The target is the DNA binding protein Tfx C-terminal domain-containing protein of Ignicoccus hospitalis. Its site spans several helices, a strand and nearby loops, and faces two helices of a 75-residue minibinder. All structures and binding effects here are computed predictions, not experimental findings.

Target sequence: MLRSKGYGVTEIAKMLNTSKQNVTSLIKRGMKNVKKYEVTYKLLKASGAKRVVFFDEGVKLYDVASQLIKIADSLSIKLKGNINDIMSYLKFEGDVINGALAKPHAVGVLEDGHLVVLKDEALEEFGKLVTLYETVVNKGDLSER

Starting binder: MSKKEKEVIKAIKRLFKFFLKKVVKALKFLAKGDVDSKDYENAIESIEIYLKLMGGLVKGMKEVYEEEKEKEKKQ

Predicted structure:
């Protein structure tokens, strides 16, 4: 919304003519937190993903499911099944030991309420693709519509 | 093909293999025969999701090849 208000292209072009380094630095800072998962985001967006959430090793499965439900609610997405169904799917797809993640995972929330679980090689390969996405995201606004 | 484009293709191939392994694993799980209804549902959903992601990877590879062809025509 703010990006589409015309504050964007015309004003930035003027600033680029007089202060390129400042505008470039601001854009790079806005993209800093996204680089780790940009490729994951592109892949999951192609599959209909609305949001990607990262979970560290040791996070309890219940907390993973609860947070995904909260995130889906904030996006007006109804996840398939109840919390027990979600935990069952996460246990089926993920690496879980004693009710907690045994390693880092990324989970994508799809527009149709499906969850995509990524780990291992998929996480590793996403880092390689992030550097190739440096200039695609306009003005560092990556989170919502 | 540029060095960056070669790295994209390599990453896509490795992700494709990872997703294919997940599909095969889910199919073998279903073939066991003693799968309760929840595990059956999870396996089917897994297959559907990974096939969708593999389709996206193929589309991405096609876009890289199309862009490379356009560069050669400009020469």
């Amino acid at each position: 919304m703010l990006r589409s208000k015309g504050y964007g292209v015309t004003e930035i072009a003027k600033m680029l003519n007089t202060s390129k380094q400042n505008v470039t630095s601001l854009i790079k800072r806005g993209m800093k937190n996204v680089k780790k998962y940009e490729v994951t985001y592109k892949l999951l967006k192609a599959s209909g993903a609305k949001r990607v959430v990262f979970f560290d090793e040791g996070v309890k499965l219940y907390d993973v499911a609860s947070q995904l439900i909260k995130i889906a609610d904030s996006l007006s997405i109804k996840l398939k099944g109840n919390i027990n169904d979600i935990m069952s799917y996460l246990k089926f797809e993920g690496d879980v030991i004693n009710g907690a993640l045994a390693k880092p995972h990324a989970v994508g929330v799809l527009e149709d309420g499906h969850l995509v679980v990524l780990k291992d090689e998929a996480l590793e390969e996403f880092g390689k693709l992030v550097t190739l996405y440096e200039t695609v995201v306009n003005k560092g606004d990556l989170s919502e519509r | 093909m540029s060095k960056k484009e070669k790295e994209v293709i390599k990453a896509i191939k490795r992700l494709f293999k990872f997703f294919l392994k997940k599909v095969v694993k889910a199919l073998k799980f279903l073939a066991k025969g003693d799968v309760d209804s929840k595990d059956y549902e999870n396996a089917i959903e897994s297959i559907e999701i990974y096939l969708k992601l593999m389709g996206g990877l193929v589309k991405g590879m096609k876009e890289v090849y199309e862009e490379e062809k356009e560069k050669e025509k400009k020469q």

Each mutant is built on the best design so far and judged against it. Swapped residues always belong to the binder, and the partners they touch belong to the target.

The first mutant carries S46R, at a helix 2 serine that hydrogen-bonds to target E93. The swap is predicted to be deleterious, and the binder cannot be placed reliably. Arginine could pair with glutamate in principle, but may be too long for this spot.

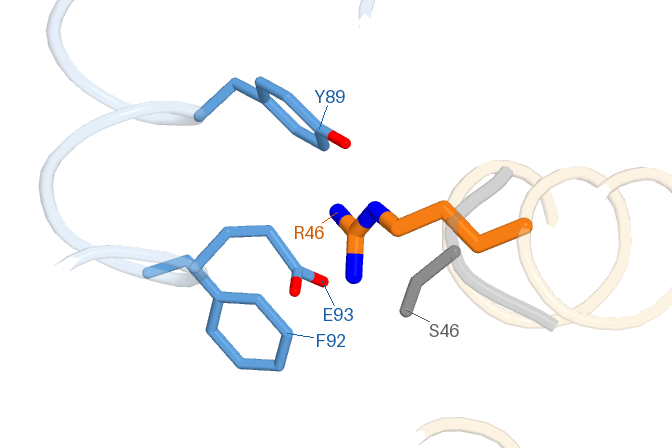
S46R beside target Y89, F92 and E93, with the old side chain gray, the new one orange and target residues blue. These views use one predicted model apiece and draw its polar contacts as dashes; the text goes by what most predictions agree on, which may be fewer bonds.

Next come I49Y and L53M in helix 2, where I49 rests on H114 and V116 of the target's strand and L53 also meets V116. Predicted binding is reduced. No dependable complex emerges; tyrosine may crowd the strand, but its effect cannot be separated from methionine's.

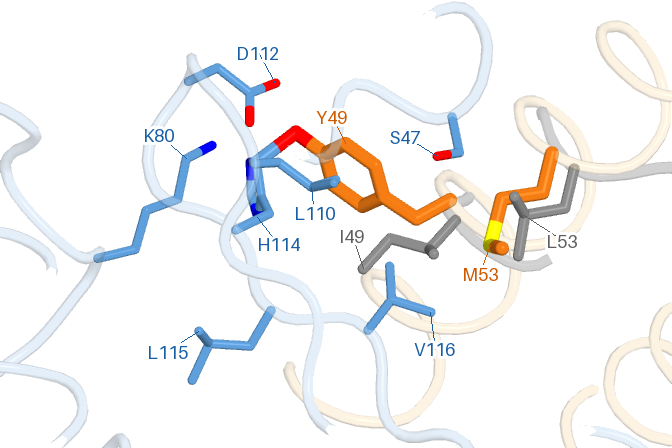
I49Y and L53M near target H114, L115 and V116.

L15Y changes a helix 1 leucine lying against target A122, E125 and F126. Its companion, N42L, replaces a helix 2 asparagine that hydrogen-bonds to S88 and touches Y89 and F92. The pair is predicted to be deleterious, leaving the binder's position uncertain. Leucine's side chain cannot make that hydrogen bond, and tyrosine adds bulk, so either could contribute.

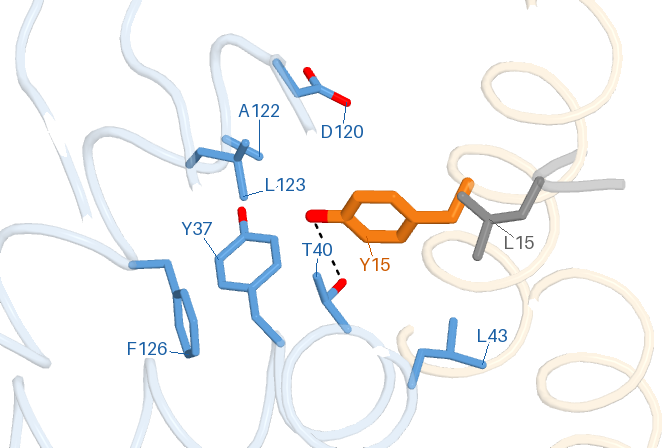
L15Y among target L43, A122 and F126.

Another mutant combines L15Y and N42Y at those same positions with A11Y, at a helix 1 alanine touching target L129. Predicted binding is again reduced, with no trustworthy arrangement to inspect. Three added rings may be more than the interface can accommodate.

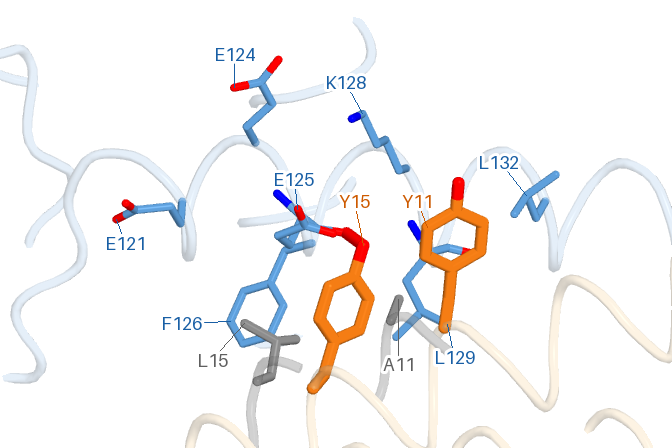
L15Y and A11Y near target E125, F126, L129 and L132.

F19A and K25R alter helix 1 residues with no consistent target partner, while K38Q replaces a helix 2 lysine that forms a salt bridge with D85 and touches S88. Together they are predicted to be beneficial, and all three are carried forward. Binder R25 now lies against target F92, hydrogen-bonds to its backbone and forms a salt bridge with E93. Q38 keeps the S88 contact but gives up D85. Elsewhere, binder F18 gains target L118 and K119, and I49 gains L115, while Y50 loses its hydrogen bond to E93. Arginine's flat, charged tip can both pack and donate hydrogen bonds, which offers a plausible explanation, though no swap is tested alone.

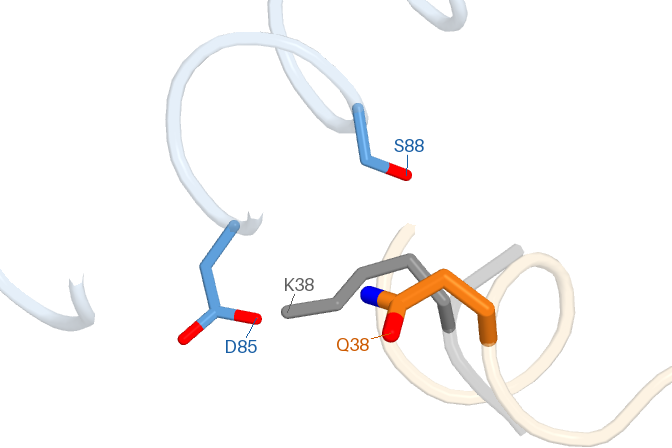
K38Q beside target D85 and S88.

N42I on its own replaces the asparagine that bonds to target S88 and contacts Y89 and F92. Predicted binding is greatly reduced, and no reliable placement is found. As with leucine and tyrosine here, the likely difficulty is losing a compact polar group that fits beside the rings while reaching S88.

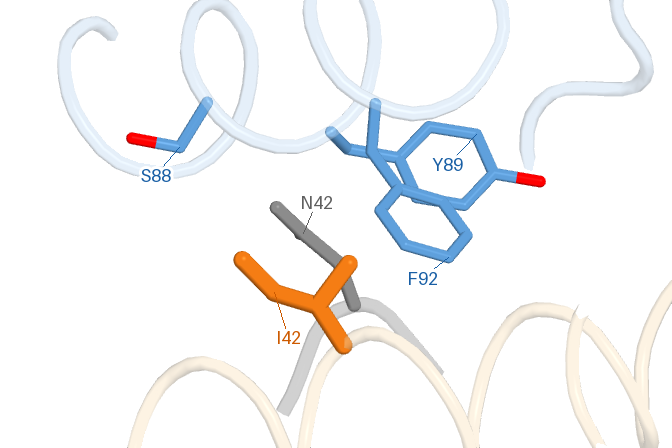
N42I beside target S88, Y89 and F92.

K22E reverses the charge of a helix 1 lysine that sits near target K119 and holds E93 through a salt bridge and a backbone hydrogen bond. With it, I49V trims a side chain touching Y89, H114, L115 and V116. This mutant is predicted to be strongly deleterious. Its contacts are too uncertain to read, but charge repulsion and lost packing are both possible causes.

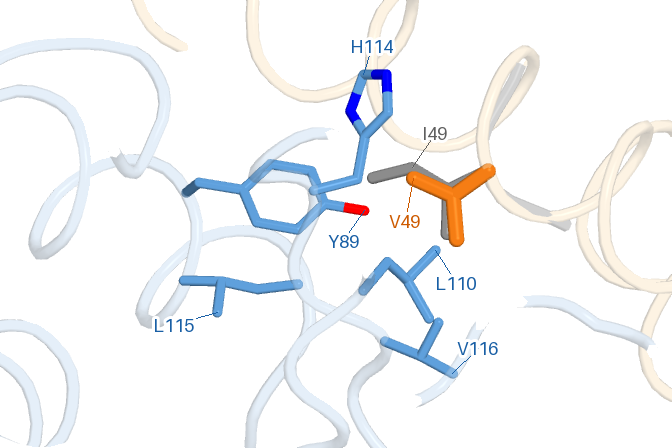
I49V, laid onto the earlier pose, near target Y89, H114, L115 and V116.

The same K22E swap is now paired with K21H, at a helix 1 lysine that forms a salt bridge with target E121. Predicted binding is sharply reduced, with no credible docking. Histidine is mostly uncharged at neutral pH, so both positions may lose their attraction to the target's glutamates.

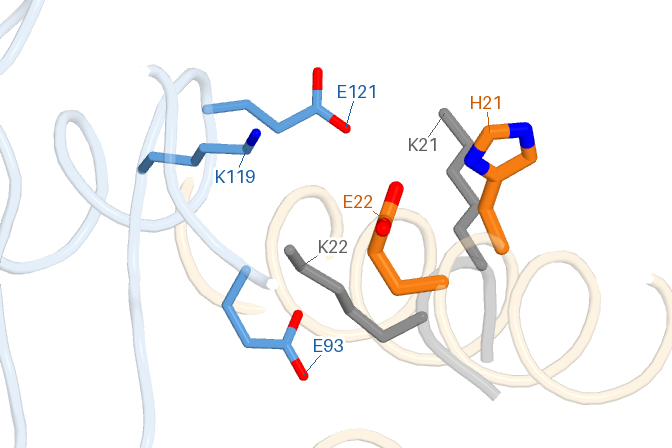
K22E and K21H, laid onto the earlier pose, near target E93, K119 and E121.

K22E is then made alone, changing only that lysine facing target E93. It too is predicted to be strongly deleterious, and the binder again lacks a dependable position. Placing one negative charge against another is the probable cause. Because this swap suffices for a large loss, the previous two mutants say little about I49V or K21H.

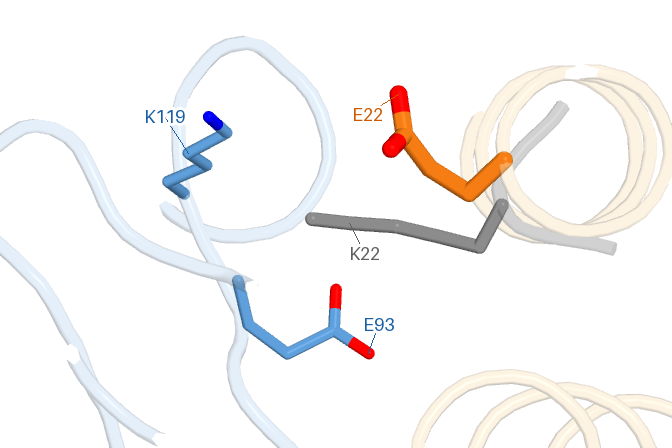
K22E, laid onto the earlier pose, beside target E93 and K119.

In helix 2, A43L enlarges an alanine that grazes target F92, and E45L replaces a glutamate that contacts Y89 and H114 and hydrogen-bonds to the latter. The result is reduced predicted binding. Binder L43 meets F92 and L45 keeps Y89, but the H114 contacts disappear. Binder R25 loses its bond to the F92 backbone and F29 leaves that ring, while Q38 trades packing for a hydrogen bond at S88. The added hydrophobic bulk seemingly fails to repay these losses.

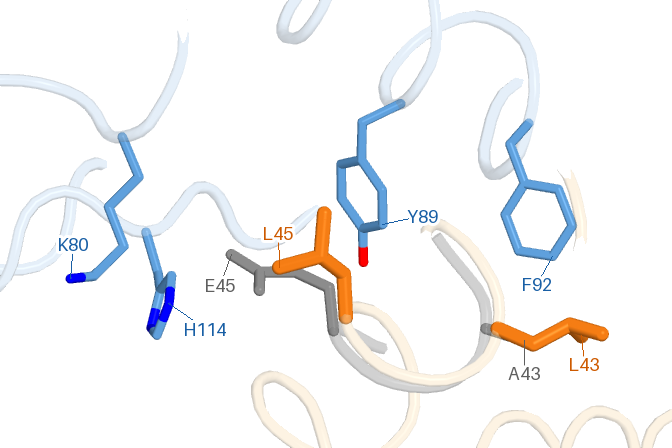
E45L and A43L near target K80, Y89, F92 and H114.

F18M replaces a helix 1 ring resting on target L118, K119 and A122, and E67A changes a helix 2 residue without a regular partner. The combination is predicted to be deleterious. M18 touches A122 and E125, while A67 only brushes V136 and V137. Flexible methionine may cover the L118 patch less well than a broad ring, although E67A could also matter.

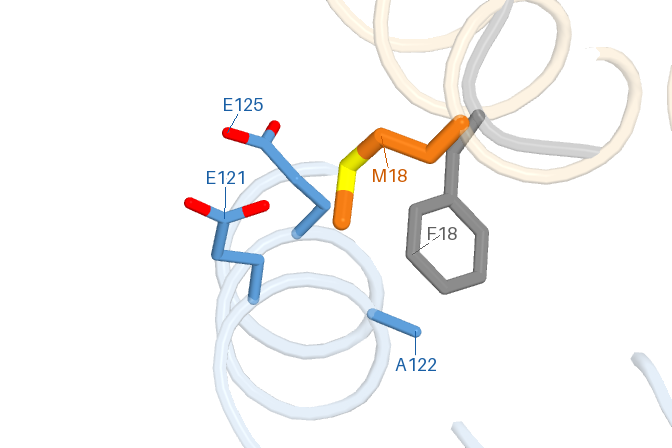
F18M near target E121, A122 and E125, with the old binder laid onto the new pose.

V8T, F29V and G56F come together. In helix 1, V8 skims target L43 and F29 leans on F92; in helix 2, G56 lies just within reach of A46 and S47. Predicted binding is reduced. The binder shifts, with F56 settling against target L43, A46 and S47, T8 grazing K36 and T40, and V29 still meeting F92. Binder I49 loses L115. These contacts do not reveal which swap is responsible.

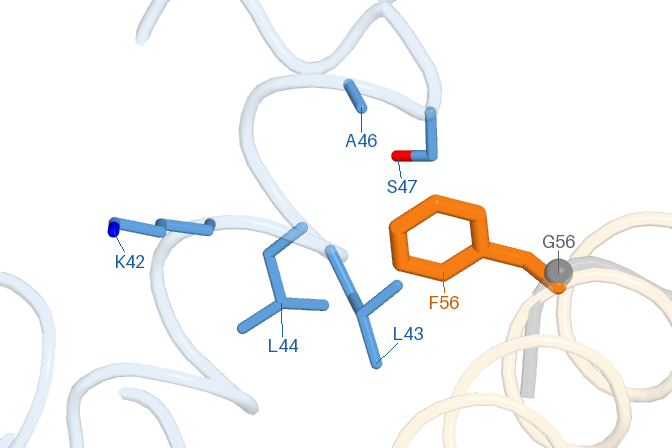
G56F near target L43, A46 and S47.

G56F, at the glycine near target A46 and S47, returns with I49T, at the isoleucine against Y89 and H114 through V116. Predicted binding is improved, and both swaps join the best design so far. T49 hydrogen-bonds to H114 while still contacting it and V116, and F56 covers S47 and G48. Binder E5, E45 and K52 gain target V136, K80 and L110 respectively, though F18 loses K119. Threonine's hydroxyl and methyl groups may suit this partly polar strand, and the ring may fill space left by glycine. The credit belongs to the pair.

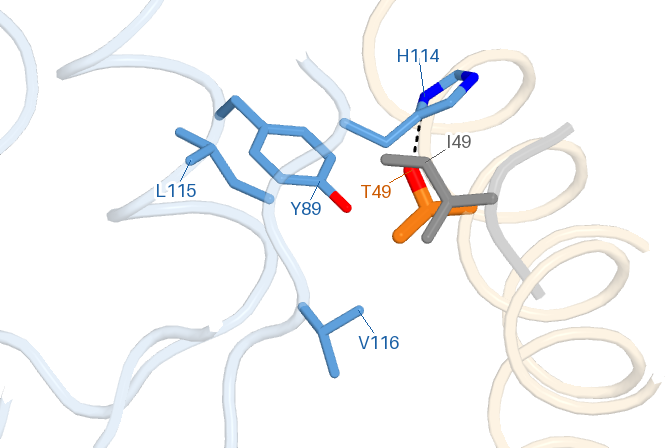
I49T beside target Y89, H114, L115 and V116.

K22R replaces the lysine that engages both the charge and the backbone of target E93. The swap is predicted to be beneficial and is kept. R22 preserves both interactions, despite lying near positive K119. The binder shifts: its V8, A11 and I12 gain target K42, L43 and A46, while contacts with target L132, T135 and V136 are lost. Taken with K22E, this suggests that positive charge matters here, and arginine's longer reach may let helix 1 settle differently.

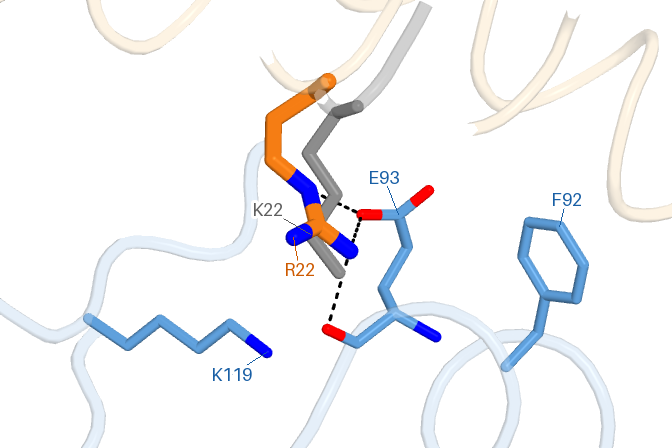
K22R near target F92, E93 and K119.

The next mutant has I12E and F29D, at helix 1 residues touching target A46 and F92 respectively, plus E63D, at a helix 2 residue that brushes K45. Predicted binding is greatly reduced, and the complex cannot be modelled with confidence. Putting charges against nonpolar partners is probably costly, though the blame cannot be apportioned.

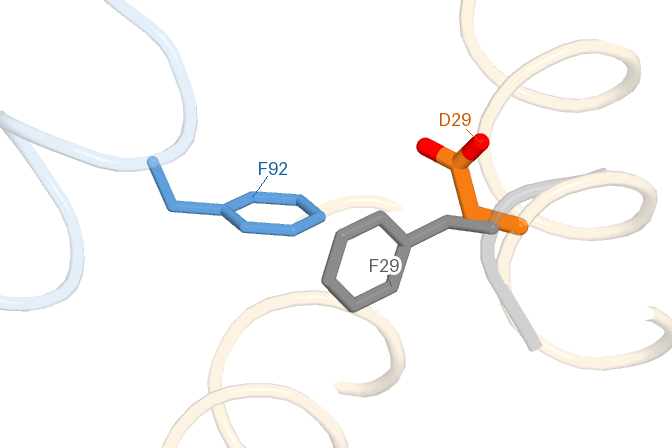
F29D, laid onto the earlier pose, beside target F92.

A11T alters the alanine that now rests on target L43. It is predicted to be roughly neutral and is not kept. The binder shifts, bringing T11 against E125, K128 and L129. Binder K4 and V8 regain target T135 and L132, while contacts with target K42, A46 and K119 are lost and binder R14 nears the like charge of K128. The gains and losses appear to cancel.

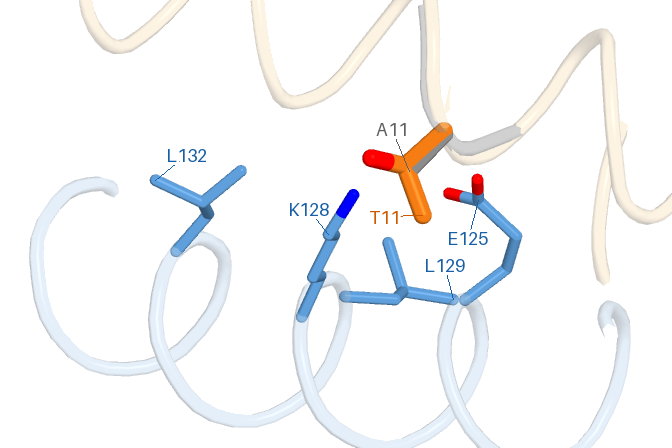
A11T near target E125, K128, L129 and L132, with the old binder laid onto the new pose.

F18I, N42A and E45I span both helices. F18 contacts target L118, K119 and A122; N42 bonds to S88 and touches F92; E45 bonds to H114 and touches K80 and Y89. The trio is predicted to be strongly deleterious. I18 only skims the target, while A42 keeps just F92 and I45 just Y89. Binder K21 also loses its salt bridge to E121, and T49 its bond to H114. Removing a ring and polar links together probably explains the drop, in line with earlier mutants at these positions.

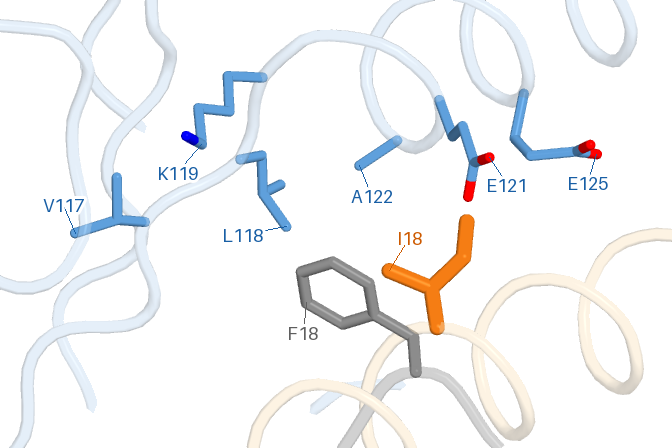
F18I near target L118, K119, E121, A122 and E125.

The best design overall is the one reached with K22R, which also carries F19A, K25R, K38Q, I49T and G56F. Its predicted binding is greatly improved over the start, and its interface is modelled with confidence.

Final binder: MSKKEKEVIKAIKRLFKFALKRVVRALKFLAKGDVDSQDYENAIESIETYLKLMGFLVKGMKEVYEEEKEKEKKQ

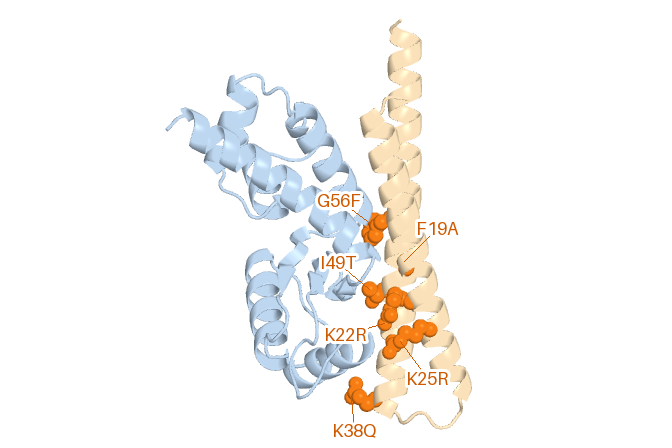
The final complex, with the target pale blue, the binder pale orange and side chains that differ from the start as orange spheres.

The predictions favor a binder that surrounds target F92 and E93. On the binder, that means a positive residue at position 22, preferably arginine, with S46 and Y50 also hydrogen-bonding to E93, and R25, F29 and A43 gathered around F92. They favor asparagine at 42 to reach target S88. From combined swaps, and so less certainly, they also favor glutamate at 45 and threonine at 49 to bond with target H114, phenylalanine at 18 over target L118 and A122, and phenylalanine at 56 when paired with T49. They disfavor negative charge at binder position 22 and arginine at 46, as well as combinations that put acids at 12 and 29, add tyrosines at 11, 15 or 49, or replace the polar groups at 42 and 45 with hydrophobic ones.